# Side-chain requirements of a minibinder against a Pigmentiphaga oxidoreductase

The target is a Pigmentiphaga oxidoreductase of the short-chain dehydrogenase/reductase family, possibly a single domain of it. The site comprises a β-strand and the loops, strands and helices around it.

Target sequence: MLLQDKTAIVYGADVAAKAGRIDVSLNAASIRGDLQGTPLLDMAMADFMAPVETGVRANFLTMRGAARHMVRQGHGVILALSATSAGLSGRDRVYHRTGGFAVACTAIEAMARTFAGELGRHGVRVVCLRSDALPETWPPEAEAELREIRDYMNAGTALGRLPRIAEVADAAAFAASDRAGAMTGAIVNLTCGSIMDAD

Starting 80-residue minibinder: SRRRVVVNLFLPDTDAVEEFEEKHPQLELIDRYENDEGSTVFLYEYTSDNNVFTIQVIVDSDYESSPMQPDLLAELLENS

The binder's first strand pairs with target residues 23–28, a loop lies near target Thr54 and Arg57, and its second helix meets target Thr137 and residues 165–170. All structures and outcomes here are computed predictions, and experiments might show otherwise. Each round edits the reference, meaning the best design so far.

## Round 1: R4I+Y63I

Binder Arg4, in the first strand, hydrogen-bonds to the backbone of target Ala19 and lies near target Arg21. Binder loop residue Tyr63 contacts target Thr54 and Ala58. The variant shows a predicted loss in affinity. Ile4 preserves strand pairing, but both side-chain hydrogen bonds, to the backbones of target Ala19 and Thr54, disappear along with the Ala58 contact, which may explain the loss.

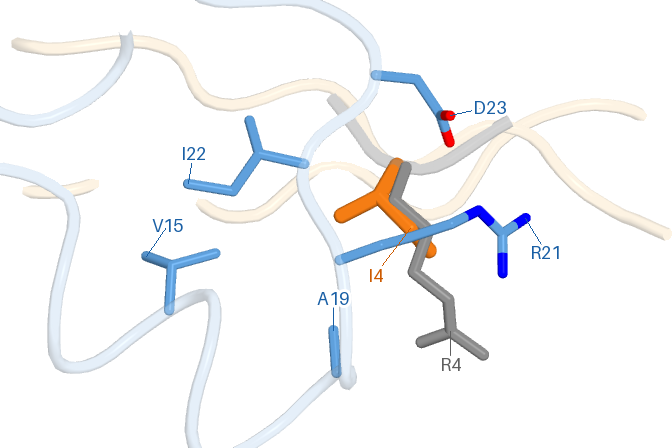
R4I beside target Ala19, Arg21 and Ile22, with the old side chain gray, the new orange and the target blue. These views use one predicted model apiece and draw its polar contacts as dashes; only those that persist from model to model count as bonds in the text.

## Round 2: N35K+T54K

Binder Asn35, in the second strand, has no lasting partner, while binder Thr54, in the fourth, touches target Val15. The change is predicted to be neutral for binding and is not retained. The lysines reach target Val10 and Ala19 respectively, apparently an even trade.

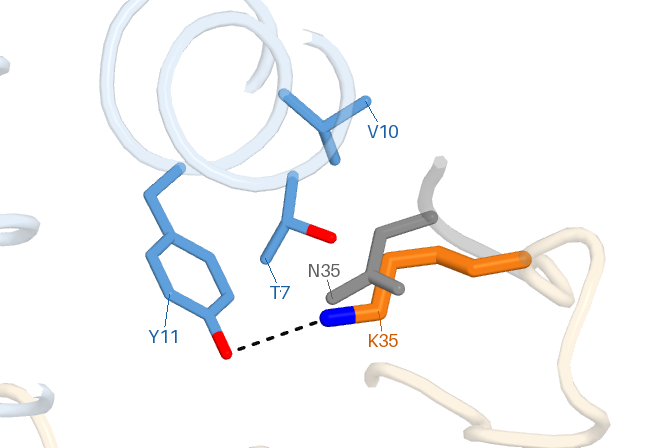
N35K near target Thr7, Val10 and Tyr11.

## Round 3: R4I+F10Y

Binder Arg4 sits beside the like-charged target Arg21, and first-strand Phe10 touches target Ala29, Ala58 and Thr62. After these edits, the binder is predicted to hold the target more tightly, and it becomes the reference. Ile4 rests against target Arg21 and Ile22, while Tyr10 keeps target Ala29 and Ala58. Relief of charge repulsion may contribute, although round 1 shows that R4I does not guarantee a gain.

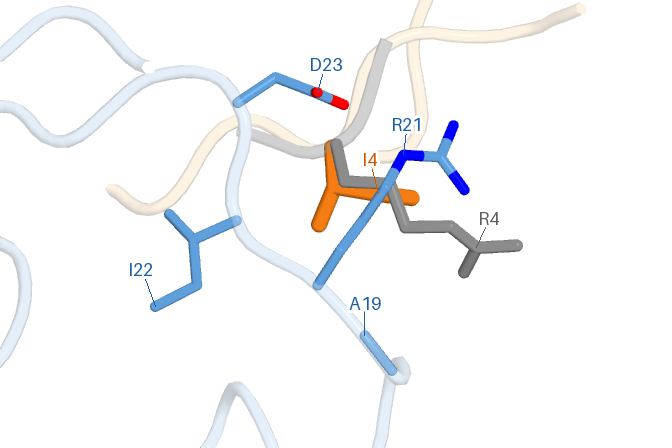
R4I beside target Ala19, Arg21, Ile22 and Asp23.

## Round 4: Y33F+Y63E

Binder Tyr33, in the second strand, grazes target Asp14, while Tyr63 hydrogen-bonds to the backbone of target Thr54 and Ala58. This variant is modelled as a far weaker binder. Phe33 remains marginal, Glu63 disengages and the binder repositions. As in round 1, losing the tyrosine at 63 plausibly frees the loop.

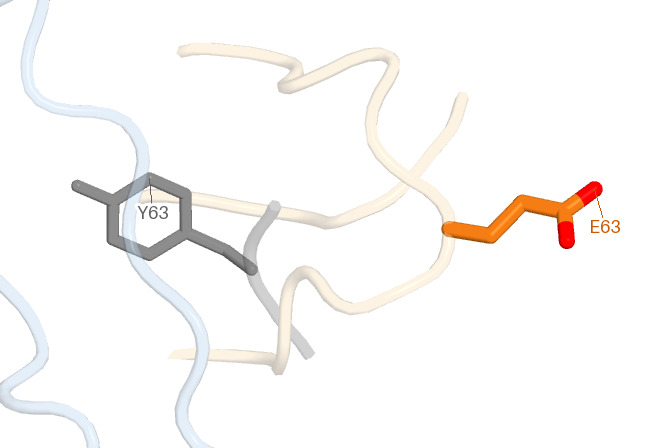
Y63E, with the old binder overlaid on the new pose and no target residue close enough to draw.

## Round 5: Y10V+S66T

Binder Tyr10 covers target Ala29 and Ala58, and loop residue Ser66 brushes target Ser30. What the pair produces is weaker predicted binding. Val10 seems too short to span both alanines, retaining only target Ala29, while Thr66 has no stable contact.

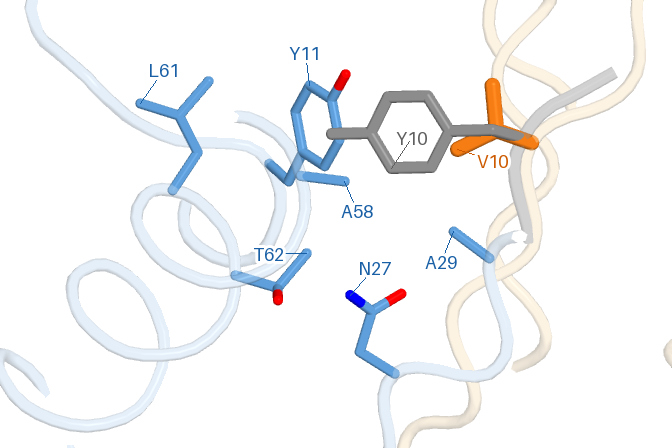
Y10V among target Ala29, Ala58 and Thr62.

## Round 6: N8W+D60I

Binder Asn8, in the paired strand, hydrogen-bonds to target Ser25 and the Leu26 backbone, while fourth-strand Asp60 forms a salt bridge with target Arg57. The variant shows a large loss in computed affinity. Trp8 reaches target Asp14, Val15 and Asn27, but those side-chain hydrogen bonds vanish, the binder moves, and target Arg57 loses its bridges to binder positions 60 and 62. Added bulk apparently cannot replace these polar links.

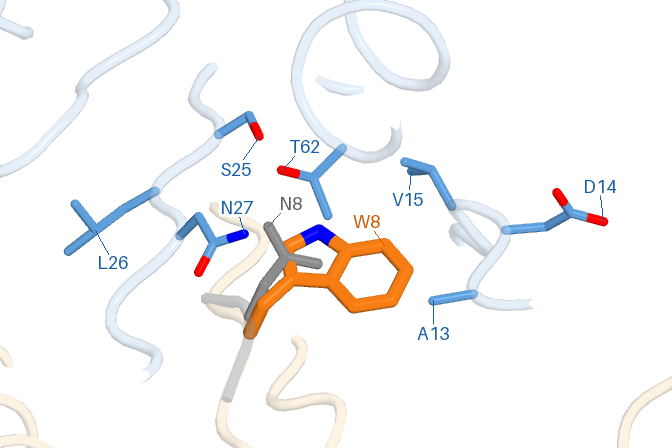
N8W among target Asp14, Val15, Ser25 and Asn27.

## Round 7: V7L+L76R

Binder Val7, in the first strand, lightly contacts target Leu26, and second-helix Leu76 rests on target Ala169. The change is predicted to hurt binding severely. Leu7 engages target Leu26 more fully, but Arg76 finds no lasting partner and the binder is displaced. A charge probably suits this nonpolar patch poorly.

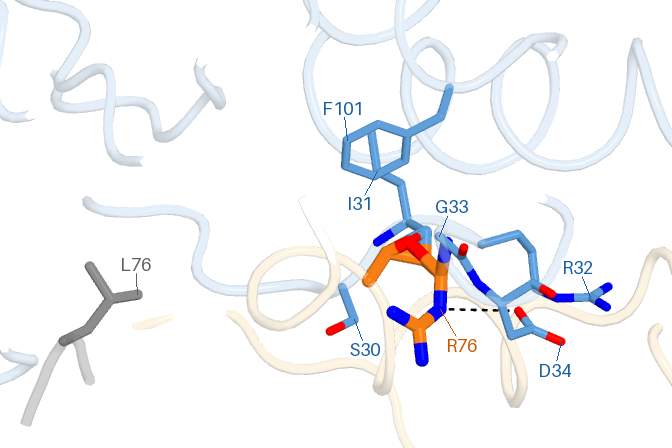
L76R with target Ser30, Arg32 and Asp34, the old binder overlaid on the new pose.

## Round 8: E34V+D62E

Binder Glu34, in the second strand, makes no persistent contact. Loop residue Asp62 pairs with target Arg57 and bonds through its backbone to target Arg32. After the edits, the modelled binder holds on about as tightly as the reference, which stands. Val34 meets target Ile9, while Glu62 keeps only the salt bridge, so gain and loss may cancel.

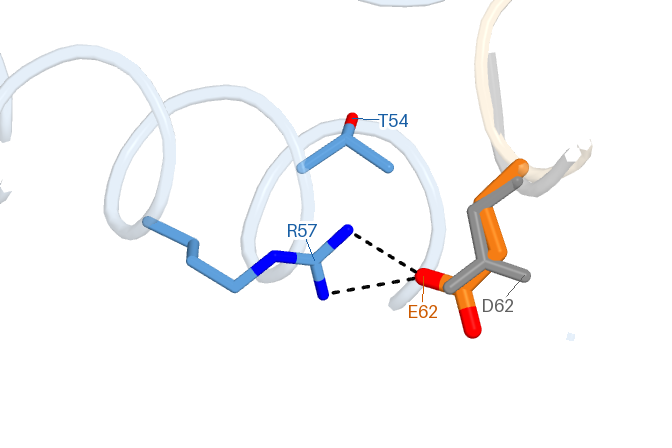
D62E near target Thr54 and Arg57.

## Round 9: N8H+D62R

Binder Asn8 bonds to target Ser25 and touches target Thr62, while Asp62 pairs with target Arg57. This variant is predicted to be a stronger binder and becomes the reference. His8 keeps both contacts and adds target Val15 and Asn27, perhaps because its compact ring combines packing with hydrogen bonding. Arg62 lies against target Arg57 despite their like charges, and binder Glu37 replaces Asp60 as a salt-bridge partner of that residue. Neither edit can be credited alone.

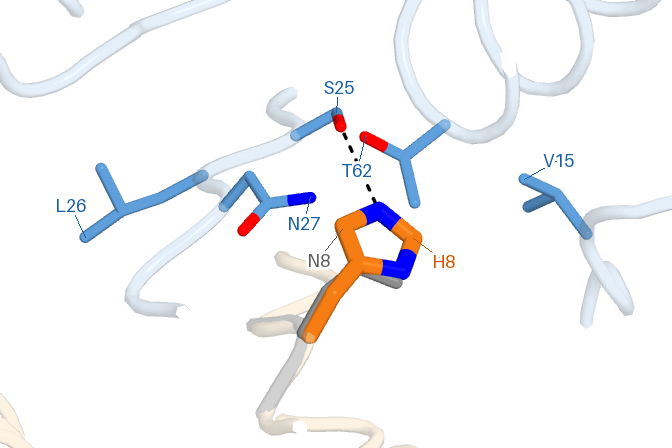
N8H among target Val15, Ser25, Asn27 and Thr62.

## Round 10: V5L+Y33M

Binder Val5, in the first strand, touches target Val24, and Tyr33 now lies against target Tyr11. What these edits produce is weaker computed binding. Both replacements keep the same partners, so the contacts do not explain the result.

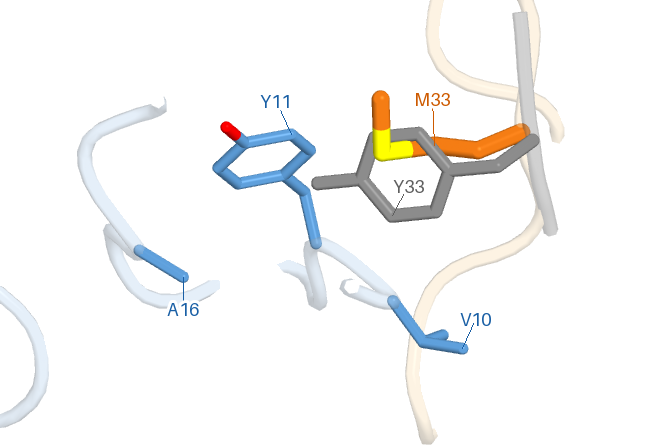
Y33M near target Val10, Tyr11 and Ala16.

## Round 11: E75L+L76P

In the binder's second helix, Glu75 touches target Ile165 and Ala166, and Leu76 touches target Ala169. The variant shows a large predicted loss in affinity. The binder settles differently, with Leu75 against target Ile165, Val168 and Ala169, and Pro76 against target Leu26. Proline lacks a backbone hydrogen-bond donor and may distort the helix.

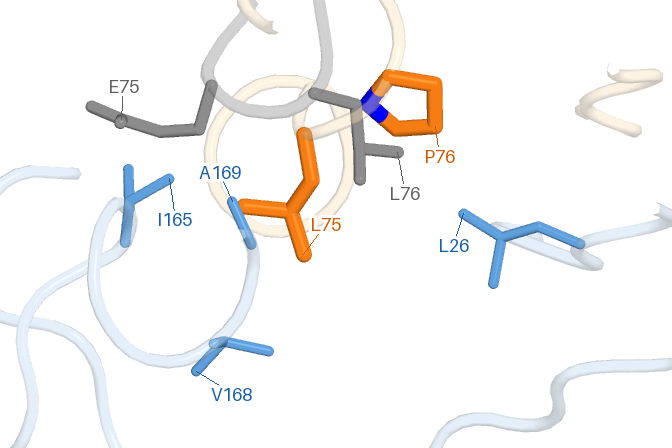
E75L+L76P with target Leu26, Ile165, Val168 and Ala169, the old binder overlaid on the new pose.

## Round 12: R2Y+E75D

Binder Arg2, near the amino terminus, bonds through its backbone to target Arg21, while Glu75 lies along target Ile165 and Ala166. The change is expected to hurt binding greatly. Tyr2 preserves the backbone bond, but Asp75 loses both partners, suggesting that charge without sufficient length is inadequate here.

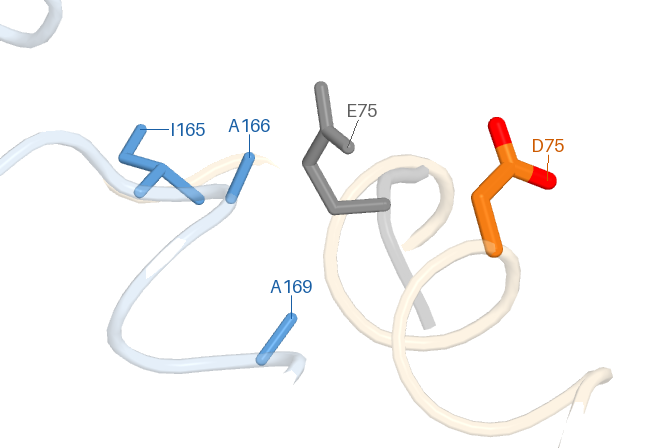
E75D near target Ile165, Ala166 and Ala169.

## Round 13: D36A+S66A

In the binder's loops, Asp36 touches target Ala13 and Ser66 skims target Ser30. After the edits, the binder is predicted to hold on more loosely than the reference. Ala66 keeps its faint contact, but Ala36 disengages and binder Asp31 loses its hydrogen bond to target Tyr11, possibly reflecting a loosening around the second strand.

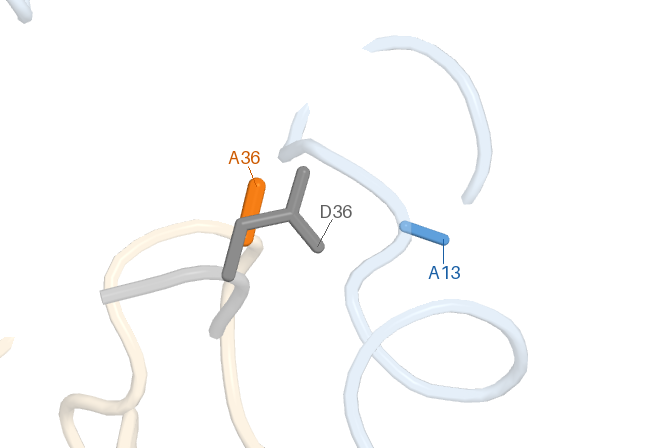
D36A beside target Ala13.

## Round 14: V6W+Q69W

Binder Val6, in the paired strand, sits against target Ile22. Second-helix Gln69 touches target Ala29 and bonds to the target Ser30 backbone. This variant is modelled as a much weaker binder. Trp6 adds neighbours including target Val15 and Ala16, and Trp69 reaches target Leu81 but forfeits the hydrogen bond. The binder reorients, which suggests crowding.

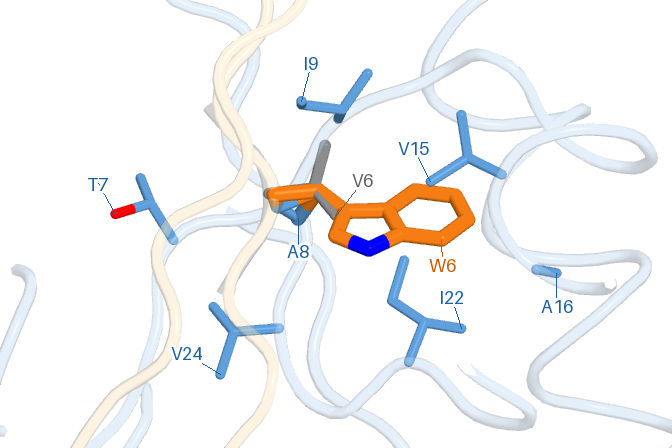
V6W among target Val15, Ala16, Ile22 and Val24.

## Round 15: Q56T+Y63N

Binder Gln56, in the fourth strand, bonds to the backbone of target Ala16, and Tyr63 to that of target Thr54. What the pair produces is far weaker predicted binding. Thr56 loses contact and Asn63 only grazes the target. Although polar, both are probably too short to make those bonds.

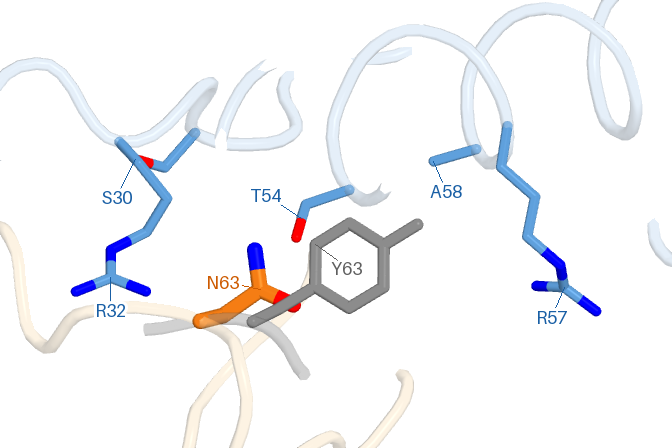
Y63N near target Ser30, Arg32, Thr54 and Ala58.

## Round 16: R62Q+P67D

Binder Arg62 lies against target Arg57, and Pro67, early in the second helix, touches target Thr137. The variant shows a large loss in modelled affinity. Gln62 leaves target Arg57, Asp67 stays by target Thr137, and the binder changes position. Losing either the arginine's packing or the proline's rigidity could be responsible.

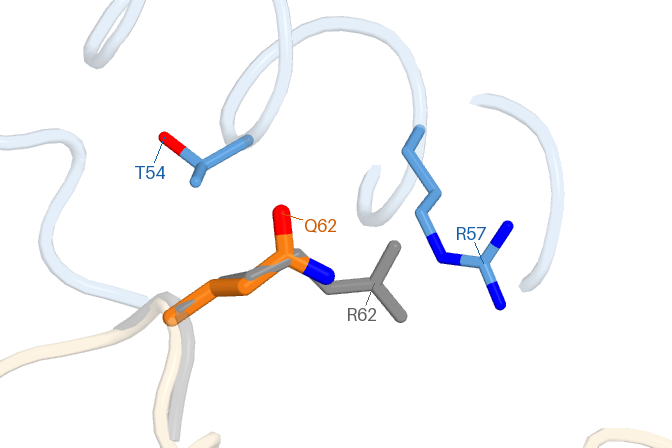
R62Q near target Thr54 and Arg57.

## Round 17: V6A+D60E

Binder Val6 contacts target Ile22, while Asp60 now scarcely reaches target Arg57. The change is predicted to hurt binding severely. Glu60 forms a salt bridge with target Arg57, whereas Ala6 keeps its strand pairing but loses target Ile22. Together with round 14, this suggests that position 6 needs an intermediate size.

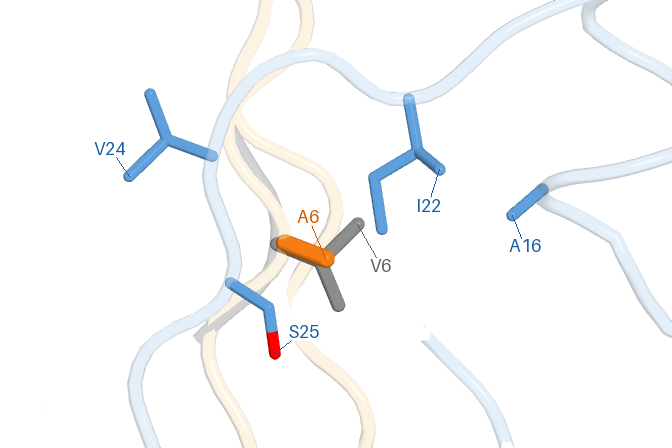
V6A among target Ala16, Ile22, Val24 and Ser25.

## What the target asks of a binder

The best design is the reference from round 9, which carries R4I+N8H+F10Y+D62R. It is predicted to bind more tightly than the start, through a confidently modelled interface.

Final sequence: SRRIVVVHLYLPDTDAVEEFEEKHPQLELIDRYENDEGSTVFLYEYTSDNNVFTIQVIVDSRYESSPMQPDLLAELLENS

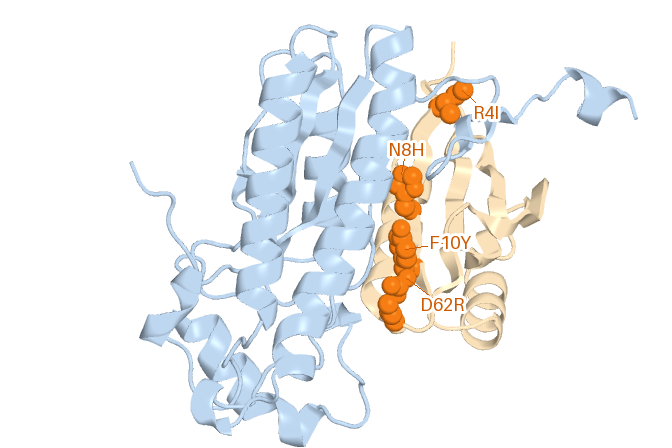
The final complex, with the target pale blue, the binder pale orange and side chains that differ from the start as orange spheres.

Because every round paired two edits, preferences at single positions remain inferences. The predictions favor a first strand that pairs with target residues 23–28 and carries closely fitted side chains: branched nonpolar residues at binder positions 4–6, a compact hydrogen-bonding ring at 8, and an aromatic ring at 10 spanning target Ala29 and Ala58.

Elsewhere on the binder, they favor Gln56 and Tyr63, which reach the target backbone, Asp36 beside target Ala13, and Arg62 with Glu37 around target Arg57. The binder's second helix appears best served by Pro67, Gln69, a long side chain at 75, and leucines at 72 and 76 against the nonpolar patch around target Ala169.

The predictions disfavor tryptophan at binder positions 6 or 8, shortening at 6, 10, 56 or 75, replacement of Tyr63, and arginine or proline at 76. Added contacts generally fail to improve predicted binding when they displace the binder or cost it an established hydrogen bond.